# Mutations in a nanobody designed against human ENPP4

Target, the ectonucleotide pyrophosphatase/phosphodiesterase ENPP4 (UniProt Q9Y6X5): LPPKLLLVSFDGFRADYLKNYEFPHLQNFIKEGVLVEHVKNVFITKTFPNHYSIVTGLYEESHGIVANSMYDAVTKKHFSDSNDKDPFWWNEAVPIWVTNQLQENRSSAAAMWPGTDVPIHDTISSYFMNYNSSVSFEERLNNITMWLNNSNPPVTFATLYWEEPDASGHKYGPEDKENMSRVLKKIDDLIGDLVQRLKMLGLWENLNVIITSDHGMTQCSQDRLINLDSCIDHSYYTLIDLSPVAAILPKINRTEVYNKLKNCSPHMNVYLKEDIPNRFYYQHNDRIQPIILVADEGWTIVLNESSQKLGDHGYDNSLPSMHPFLAAHGPAFHKGYKHSTINIVDIYPMMCHILGLKPHPNNGTFGHTKCLLVDQWCI

Starting nanobody: QVQLVESGGGLVQPGGSLRLSCVASGFTFSGSDYYAIGWFRQAPGKEREGLSSISGSSSDYTSYSDSVKGRFTISRDNAKNTVYLQMNSLKPEDTAVYYCAAGEYIRGSDYFTYDYWGQGTQVTVSS

The predicted pose of the binder on its target:
């Protein structure tokens, strides 16, 4: 029988939520599988880039999804969370579901994972849902389990995406224990439902399941705003993305724009593209704008002096608050093993190994995850 | 198409109470974790102020601004697709046009925004 893998993401699930809140169902999942306590994600620590990094093993500059809001100067195209369907944006890499379903006698299924409702290299997931935030977790799970159980050729790789706790993290902030406790309890109940459904359908014993996330969340405040309008007139630049990493396309001489911005706030770093720190691996793509502004943790870049968000992400990927976790269970994984840290790009070569796929060139290191796997010598 | 209709405004004396209703159509509020309905107000010459919100999936996800906490209560009736704002201990400074608004969280959004607005209902607190 071909190996099968279900990859699940709960958006915005900060790693330390695991130790600060109760998760009886997730803890049972971990107890019989593996846990990676911190996953170091890619800069910028945003949803679309990090989800694509998981499934391609590439840094953002290499896979081309460099932010949730992008502009391509050559084609004059715009990308956003509500305008994400043009294959142009996604075609700089090959995600694992495409590689998987091009294998003989295999198909892929997807429930809302970013990019899975887009044909990439003229290939769309064999079974997929068009993105619609109104679709319940239960309906997403019903579709995924139906496809895993009843498809010909068989579904060997499936993805499932859920918007929480990211949505609530933005709305309440991660420090709102009352609201976050209720949200996280509901997520744990959903994980319990997932496991129970897989057991009831006879899938649990032979399916590998990864539960992970794209990033964490940090607390914001009306006391921590950086007002760009106080530093530079709108007429001098085009704003491609705002906070916490602003993407600035100068309308006048780039150096002049940089000089107006460089002393705007002590809580913001201003980078010319060539000066972006090498550790970000965030420079070598035309979609990265000539100037970027990187706010300090918990600071919000604004135009209009107000912000409705109480939590945010997108900050420096060295910050523990930006890190998600990874848990996994199934025949490929050890039972009861805990590991401290991997890079998010390492998930891709591990998944390729589990599925018996040849990985495309990528930035992941298989050796970082081999101790999670029963078929590897961990030295 | 999402539509929101407020009702229940009017004239009331200081210390009085009013209950505002917001009837939503064009979506199923109780079947979605990703819609929220919020109450806002705008007094003449002032910026619009957010007052309270409730999520589309559960009444457990409520929030209140400091200016109304303890005096106003948000609630909902999923069978009627309606959200309420119970306003107690009203003060002259509560005089404003009150709006309900709905927003949808979309993956990849950096924050939740209210995209659909009612036309508003006037509340006047005066002796």

The site on the target combines helices and loops. The helices supply the small side chain of A167, the rings of F48, H170 and Y172, and the basic residues K171, R182 and K186. The loops add Y131, S133, S134, several lysines and acidic residues including D81, D84, E163 and E164, while Y161 and W162 lie in a strand.

All structures and effects reported here are plausible predictions from a structural model, and none has been verified by experiment. Residues are numbered sequentially along each chain, not by an antibody scheme. Mutations are always in the binder, and each mutant is compared with the reference, the best design so far. The first reference is the starting nanobody, which the model cannot place reliably on the target.

(1) When introduced into this binder, S59G/D60G/I106V is predicted to leave binding as poor as before. The two glycines remove a hydroxyl and a negative charge from CDR2, and valine shortens a hydrophobic side chain in CDR3. The mutant has no dependable placement either, so there are no contacts to compare, and the mutations are dropped.

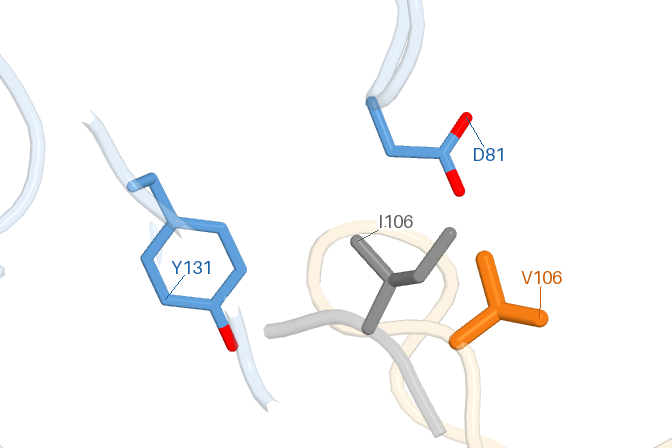
I106->V near target D81 and Y131, with the old side chain in gray, the new one in orange and target residues in blue. The close-ups each come from a single predicted structure, whose polar contacts are dashed; the text goes by what most predictions agree on, which may be fewer bonds.

(2) With G31T/Y61W/R107F, the modelled hold of the binder on the target is unchanged and remains poor. CDR1 exchanges a flexible glycine for threonine, CDR2 receives a larger ring, and CDR3 trades a positive charge for an aromatic group. The added hydrophobic surface does not settle the binder in a defined position, and the reference stays.

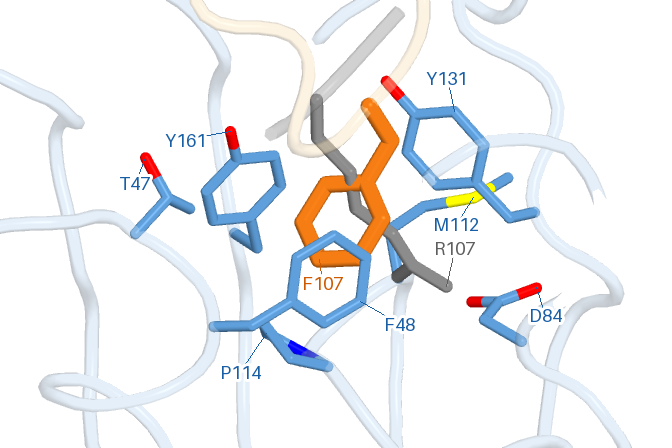
R107->F with target T47, F48, D84, M112, P114, Y131 and Y161.

(3) In our computational screen, S59E/D60G/F112W is predicted to leave binding equally weak. The negative charge in CDR2 moves back by one residue, and a phenyl ring in CDR3 becomes an indole, which can donate a hydrogen bond. The binding mode remains uncertain, and the mutant is set aside.

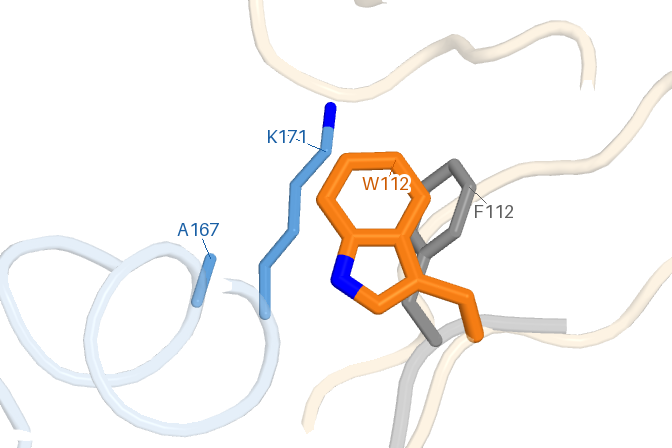
F112->W with target A167 and K171.

(4) S59G/D60G/S109T is expected to leave the binder holding the target just as poorly. Here the CDR2 glycine pair accompanies one extra methyl group in CDR3. No trustworthy interface emerges, so the starting nanobody is still the reference.

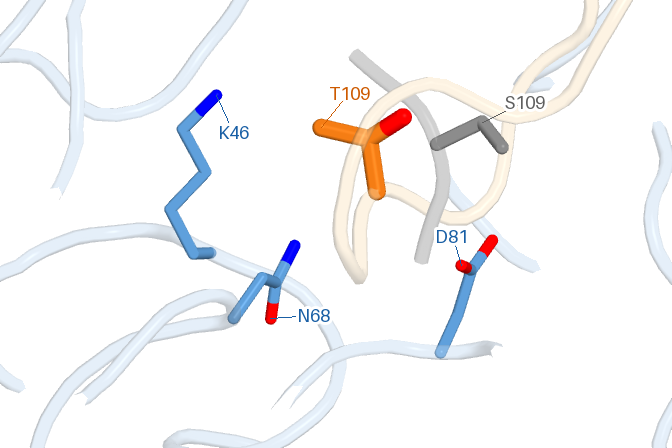
S109->T with target K46, N68 and D81.

(5) When introduced into this binder, Y34W/S59G/D60G has no predicted effect on binding. The same glycine pair is combined with a larger aromatic side chain in CDR1. The model again cannot say where the binder sits, and nothing is carried forward.

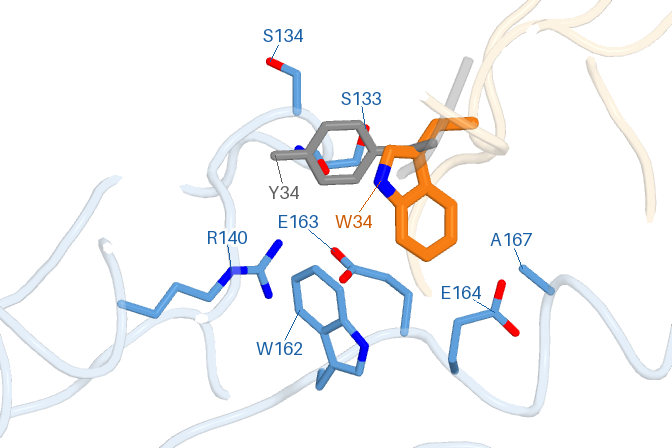
Y34->W with target S133, S134, R140, W162, E163, E164 and A167.

(6) With S53D/S59G/D60G, the predicted hold on the target tightens. The placement is still unreliable, so contacts cannot explain the gain. The glycine pair brings no benefit in mutants 1, 4 and 5, which points to S53->D in CDR2, although that mutation is not tested alone. Its new carboxylate could plausibly pair with a target lysine. This mutant becomes the reference.

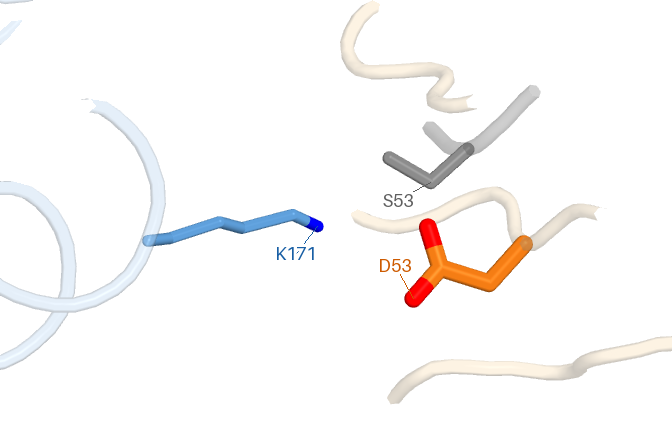
S53->D with target K171.

(7) In our computational screen, Y35S/G59E/Y61F/Y111H/F112W is predicted to strengthen binding greatly, and the binder now adopts a well-defined position. In CDR2, E59 forms a salt bridge with target K186, while F61 lies against target R182 and V183, whose aliphatic portions suit a nonpolar ring. In CDR3, W112 rests on target A167 and K171 and hydrogen-bonds to the A167 backbone, which a phenylalanine side chain cannot do. Binder S35 only grazes target S134, and binder H111 has no persistent partner.

No single mutation can take the credit. E59 and W112 also occur in mutant 3 without benefit, so any contribution they make seems to depend on the surrounding sequence. All five mutations pass into the reference.

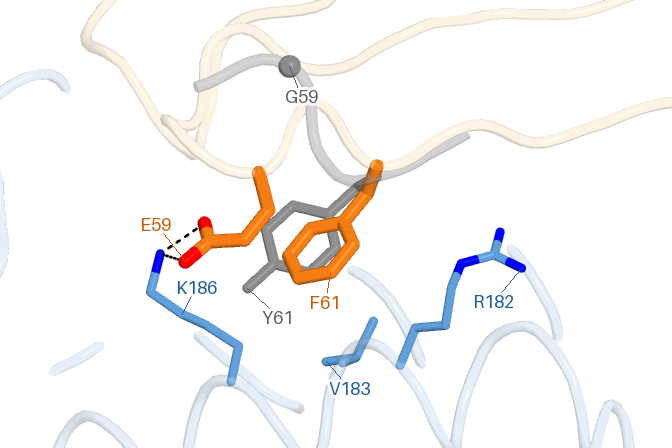
Y61->F and G59->E with target R182, V183 and K186, the old binder being laid onto the new pose.

(8) E59T/I106W/Y114Q is expected to leave the binder holding the target far less tightly, and its defined placement is lost. In the reference, binder E59 pairs with target K186, I106 fits against target D81 and Y131, and Y114 brushes target K171. Threonine cannot keep the salt bridge, tryptophan may be too bulky at position 106, and glutamine removes a ring that may support CDR3. These possible causes cannot be separated, and the reference is retained.

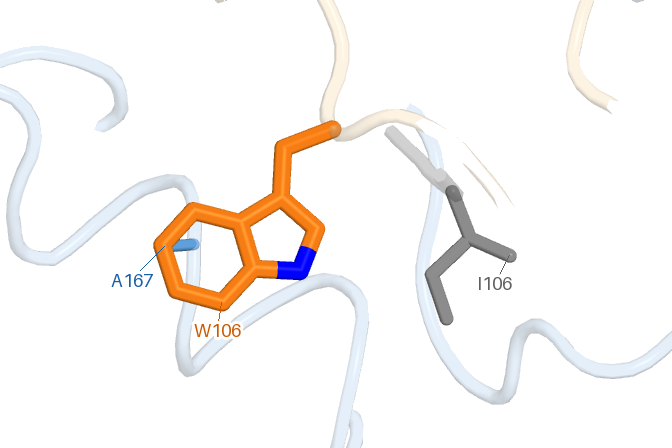
I106->W with target A167, the old binder being laid onto the new pose.

(9) When introduced into this binder, F61V/Y105F is predicted to impair binding. Where F61 covers target R182 and V183, the shorter valine makes only glancing contact with target Y172 and R182. In CDR3, F105 stays against target A167 and H170 but lacks the hydroxyl to bond with target D166. It also loses contact with target E163 and a backbone hydrogen bond to target S133. A new hydrogen bond from binder S109 to target D81 apparently does not compensate, and neither mutation is kept.

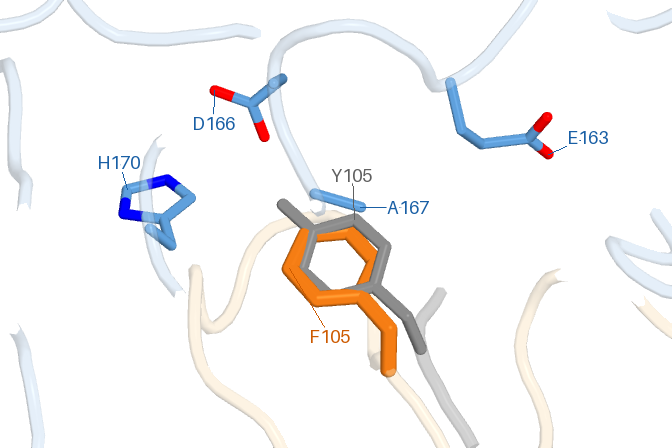
Y105->F with target E163, D166, A167 and H170.

(10) With S35Y/Y105F, the computed hold on the target is about the same. Tyrosine at position 35 in CDR1 skims target S134 much as serine does, and F105 gives up the same contacts as in mutant 9. This suggests that those contacts are dispensable and that F61->V causes the earlier decline, unless Y35 is masking a cost here. The reference does not change.

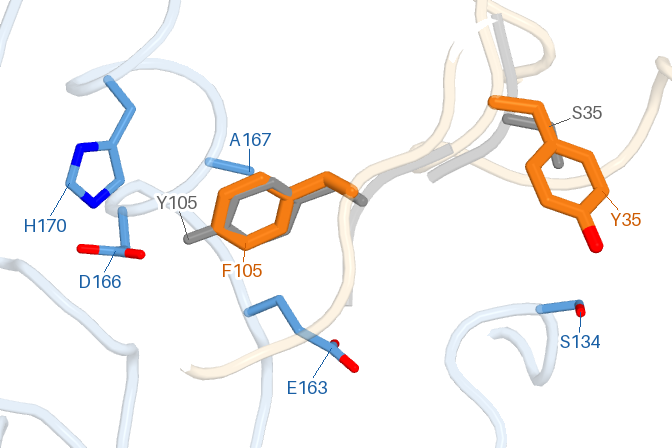
Y105->F and S35->Y with target S134, E163, D166, A167 and H170.

(11) In our computational screen, Y34F/S35Y/T62I is predicted to strengthen binding by a large margin. In CDR1, F34 keeps the ring's contacts with target S133, W162, E163, E164 and A167, while giving up hydrogen bonds to W162 and the backbone of E163 and E164. The restored Y35 now sits against target S134. In CDR2, the light contact of T62 with target Y172 and N179 gives way to a hydrogen bond between the I62 backbone and Y172. Binder E104 also gains a hydrogen bond to target S133.

The loops may simply seat better, since isoleucine can promote a backbone bond only indirectly. The individual contributions are unresolved, and all three mutations enter the reference.

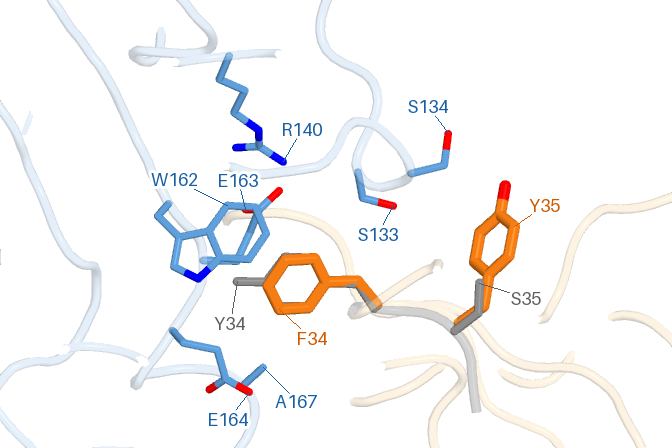
Y34->F and S35->Y with target S133, S134, R140, W162, E163, E164 and A167.

(12) G60->S is expected to leave the binder holding the target less tightly. Neither residue at this CDR2 position makes lasting contact with the target, so the effect is probably indirect. Binder I62 loses its backbone bond to target Y172 and I106 leaves target Y131, although binder S32 gains contacts with target S133 and S134, and S57 bonds to target K186. Glycine may permit a loop shape that a side chain disfavors. The reference keeps G60.

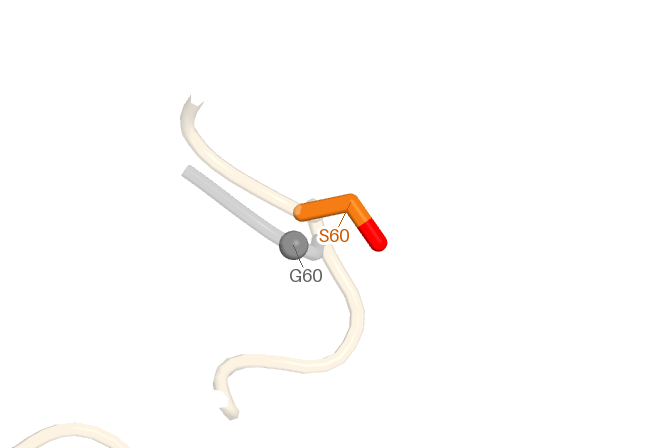
G60->S, with no target residue near enough to be drawn.

(13) When introduced into this binder, H111->L impairs predicted binding. Leucine makes fuller contact with target K309 than histidine does, and binder S32 and S63 gain contacts with target S134 and Y172, respectively. Elsewhere in CDR3, however, E104 and Y105 both lose their hydrogen bonds to target S133, and Y105 parts from target E163. Better local packing thus appears to come at the expense of the loop's overall fit, and H111 stays.

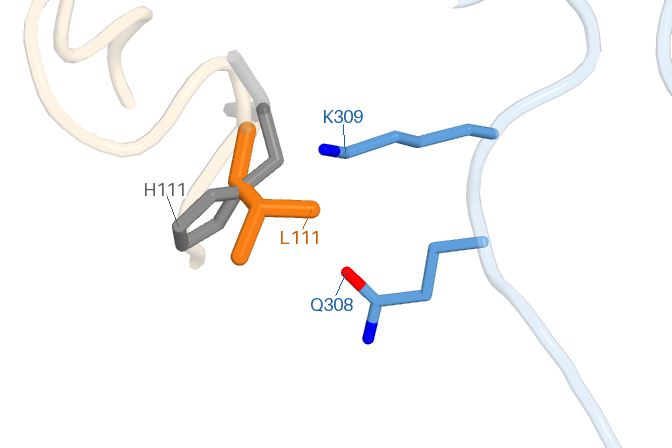
H111->L with target Q308 and K309.

(14) With S55Y/F61Y/I106V, the modelled hold on the target is essentially unchanged. Unlike serine, Y55 in CDR2 reaches the target, bonding to S168 and lying along K171. Binder Y61 keeps target R182 and V183 but loses K186, and the smaller V106 keeps target Y131 but loses D81 and S82. The salt bridge from binder D33 to target K186 and the bond from E104 to target S133 also disappear. Gains and losses may cancel, and the reference stands.

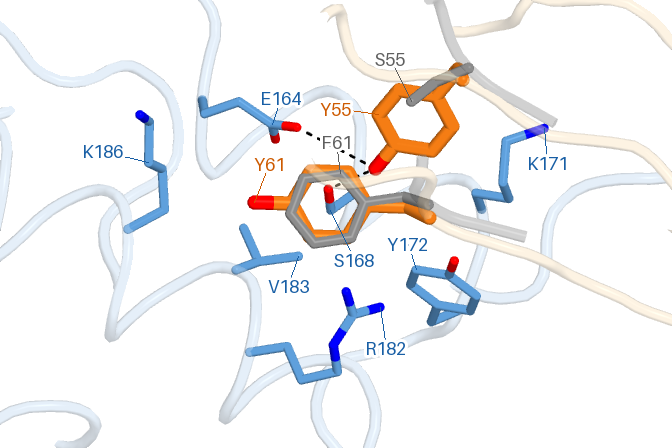
F61->Y and S55->Y with target E164, S168, K171, Y172, R182, V183 and K186.

The best design overall is mutant 11, which differs from the start by Y34F/S53D/S59E/D60G/Y61F/T62I/Y111H/F112W. It has a confidently modelled interface and is predicted to bind far better than the starting nanobody.

Final sequence: QVQLVESGGGLVQPGGSLRLSCVASGFTFSGSDFYAIGWFRQAPGKEREGLSDISGSSEGFISYSDSVKGRFTISRDNAKNTVYLQMNSLKPEDTAVYYCAAGEYIRGSDHWTYDYWGQGTQVTVSS

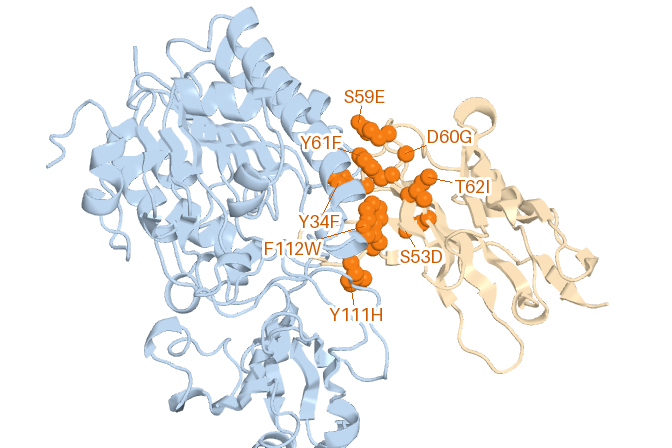
The whole final complex, with the target in pale blue, the binder in pale orange and side chains that differ from the start as orange spheres.

Against this target, the predictions favor aromatic side chains at binder positions 34, 105 and 112, gathered around target A167, and another at 61 against target R182 and V183. The ring appears to matter more than a hydroxyl at 34, 61 and 105. The favored design also meets target lysines with acids, pairing D53 with K171, D33 and E59 with K186, and D110 with K46. In CDR3, I106 lies against target Y131, and R107 pairs with target D84 while contacting target F48, P114, Y131 and Y161. Most of these preferences are inferred from combined mutations or from contacts alone.

The clearest changes to avoid are serine in place of G60 and leucine in place of H111, since each weakens predicted binding by itself. Valine at 61 is probably unfavorable, and the combination E59T/I106W/Y114Q is strongly so. Overall, the predictions favor keeping all three loops seated over adding a local contact that disturbs others.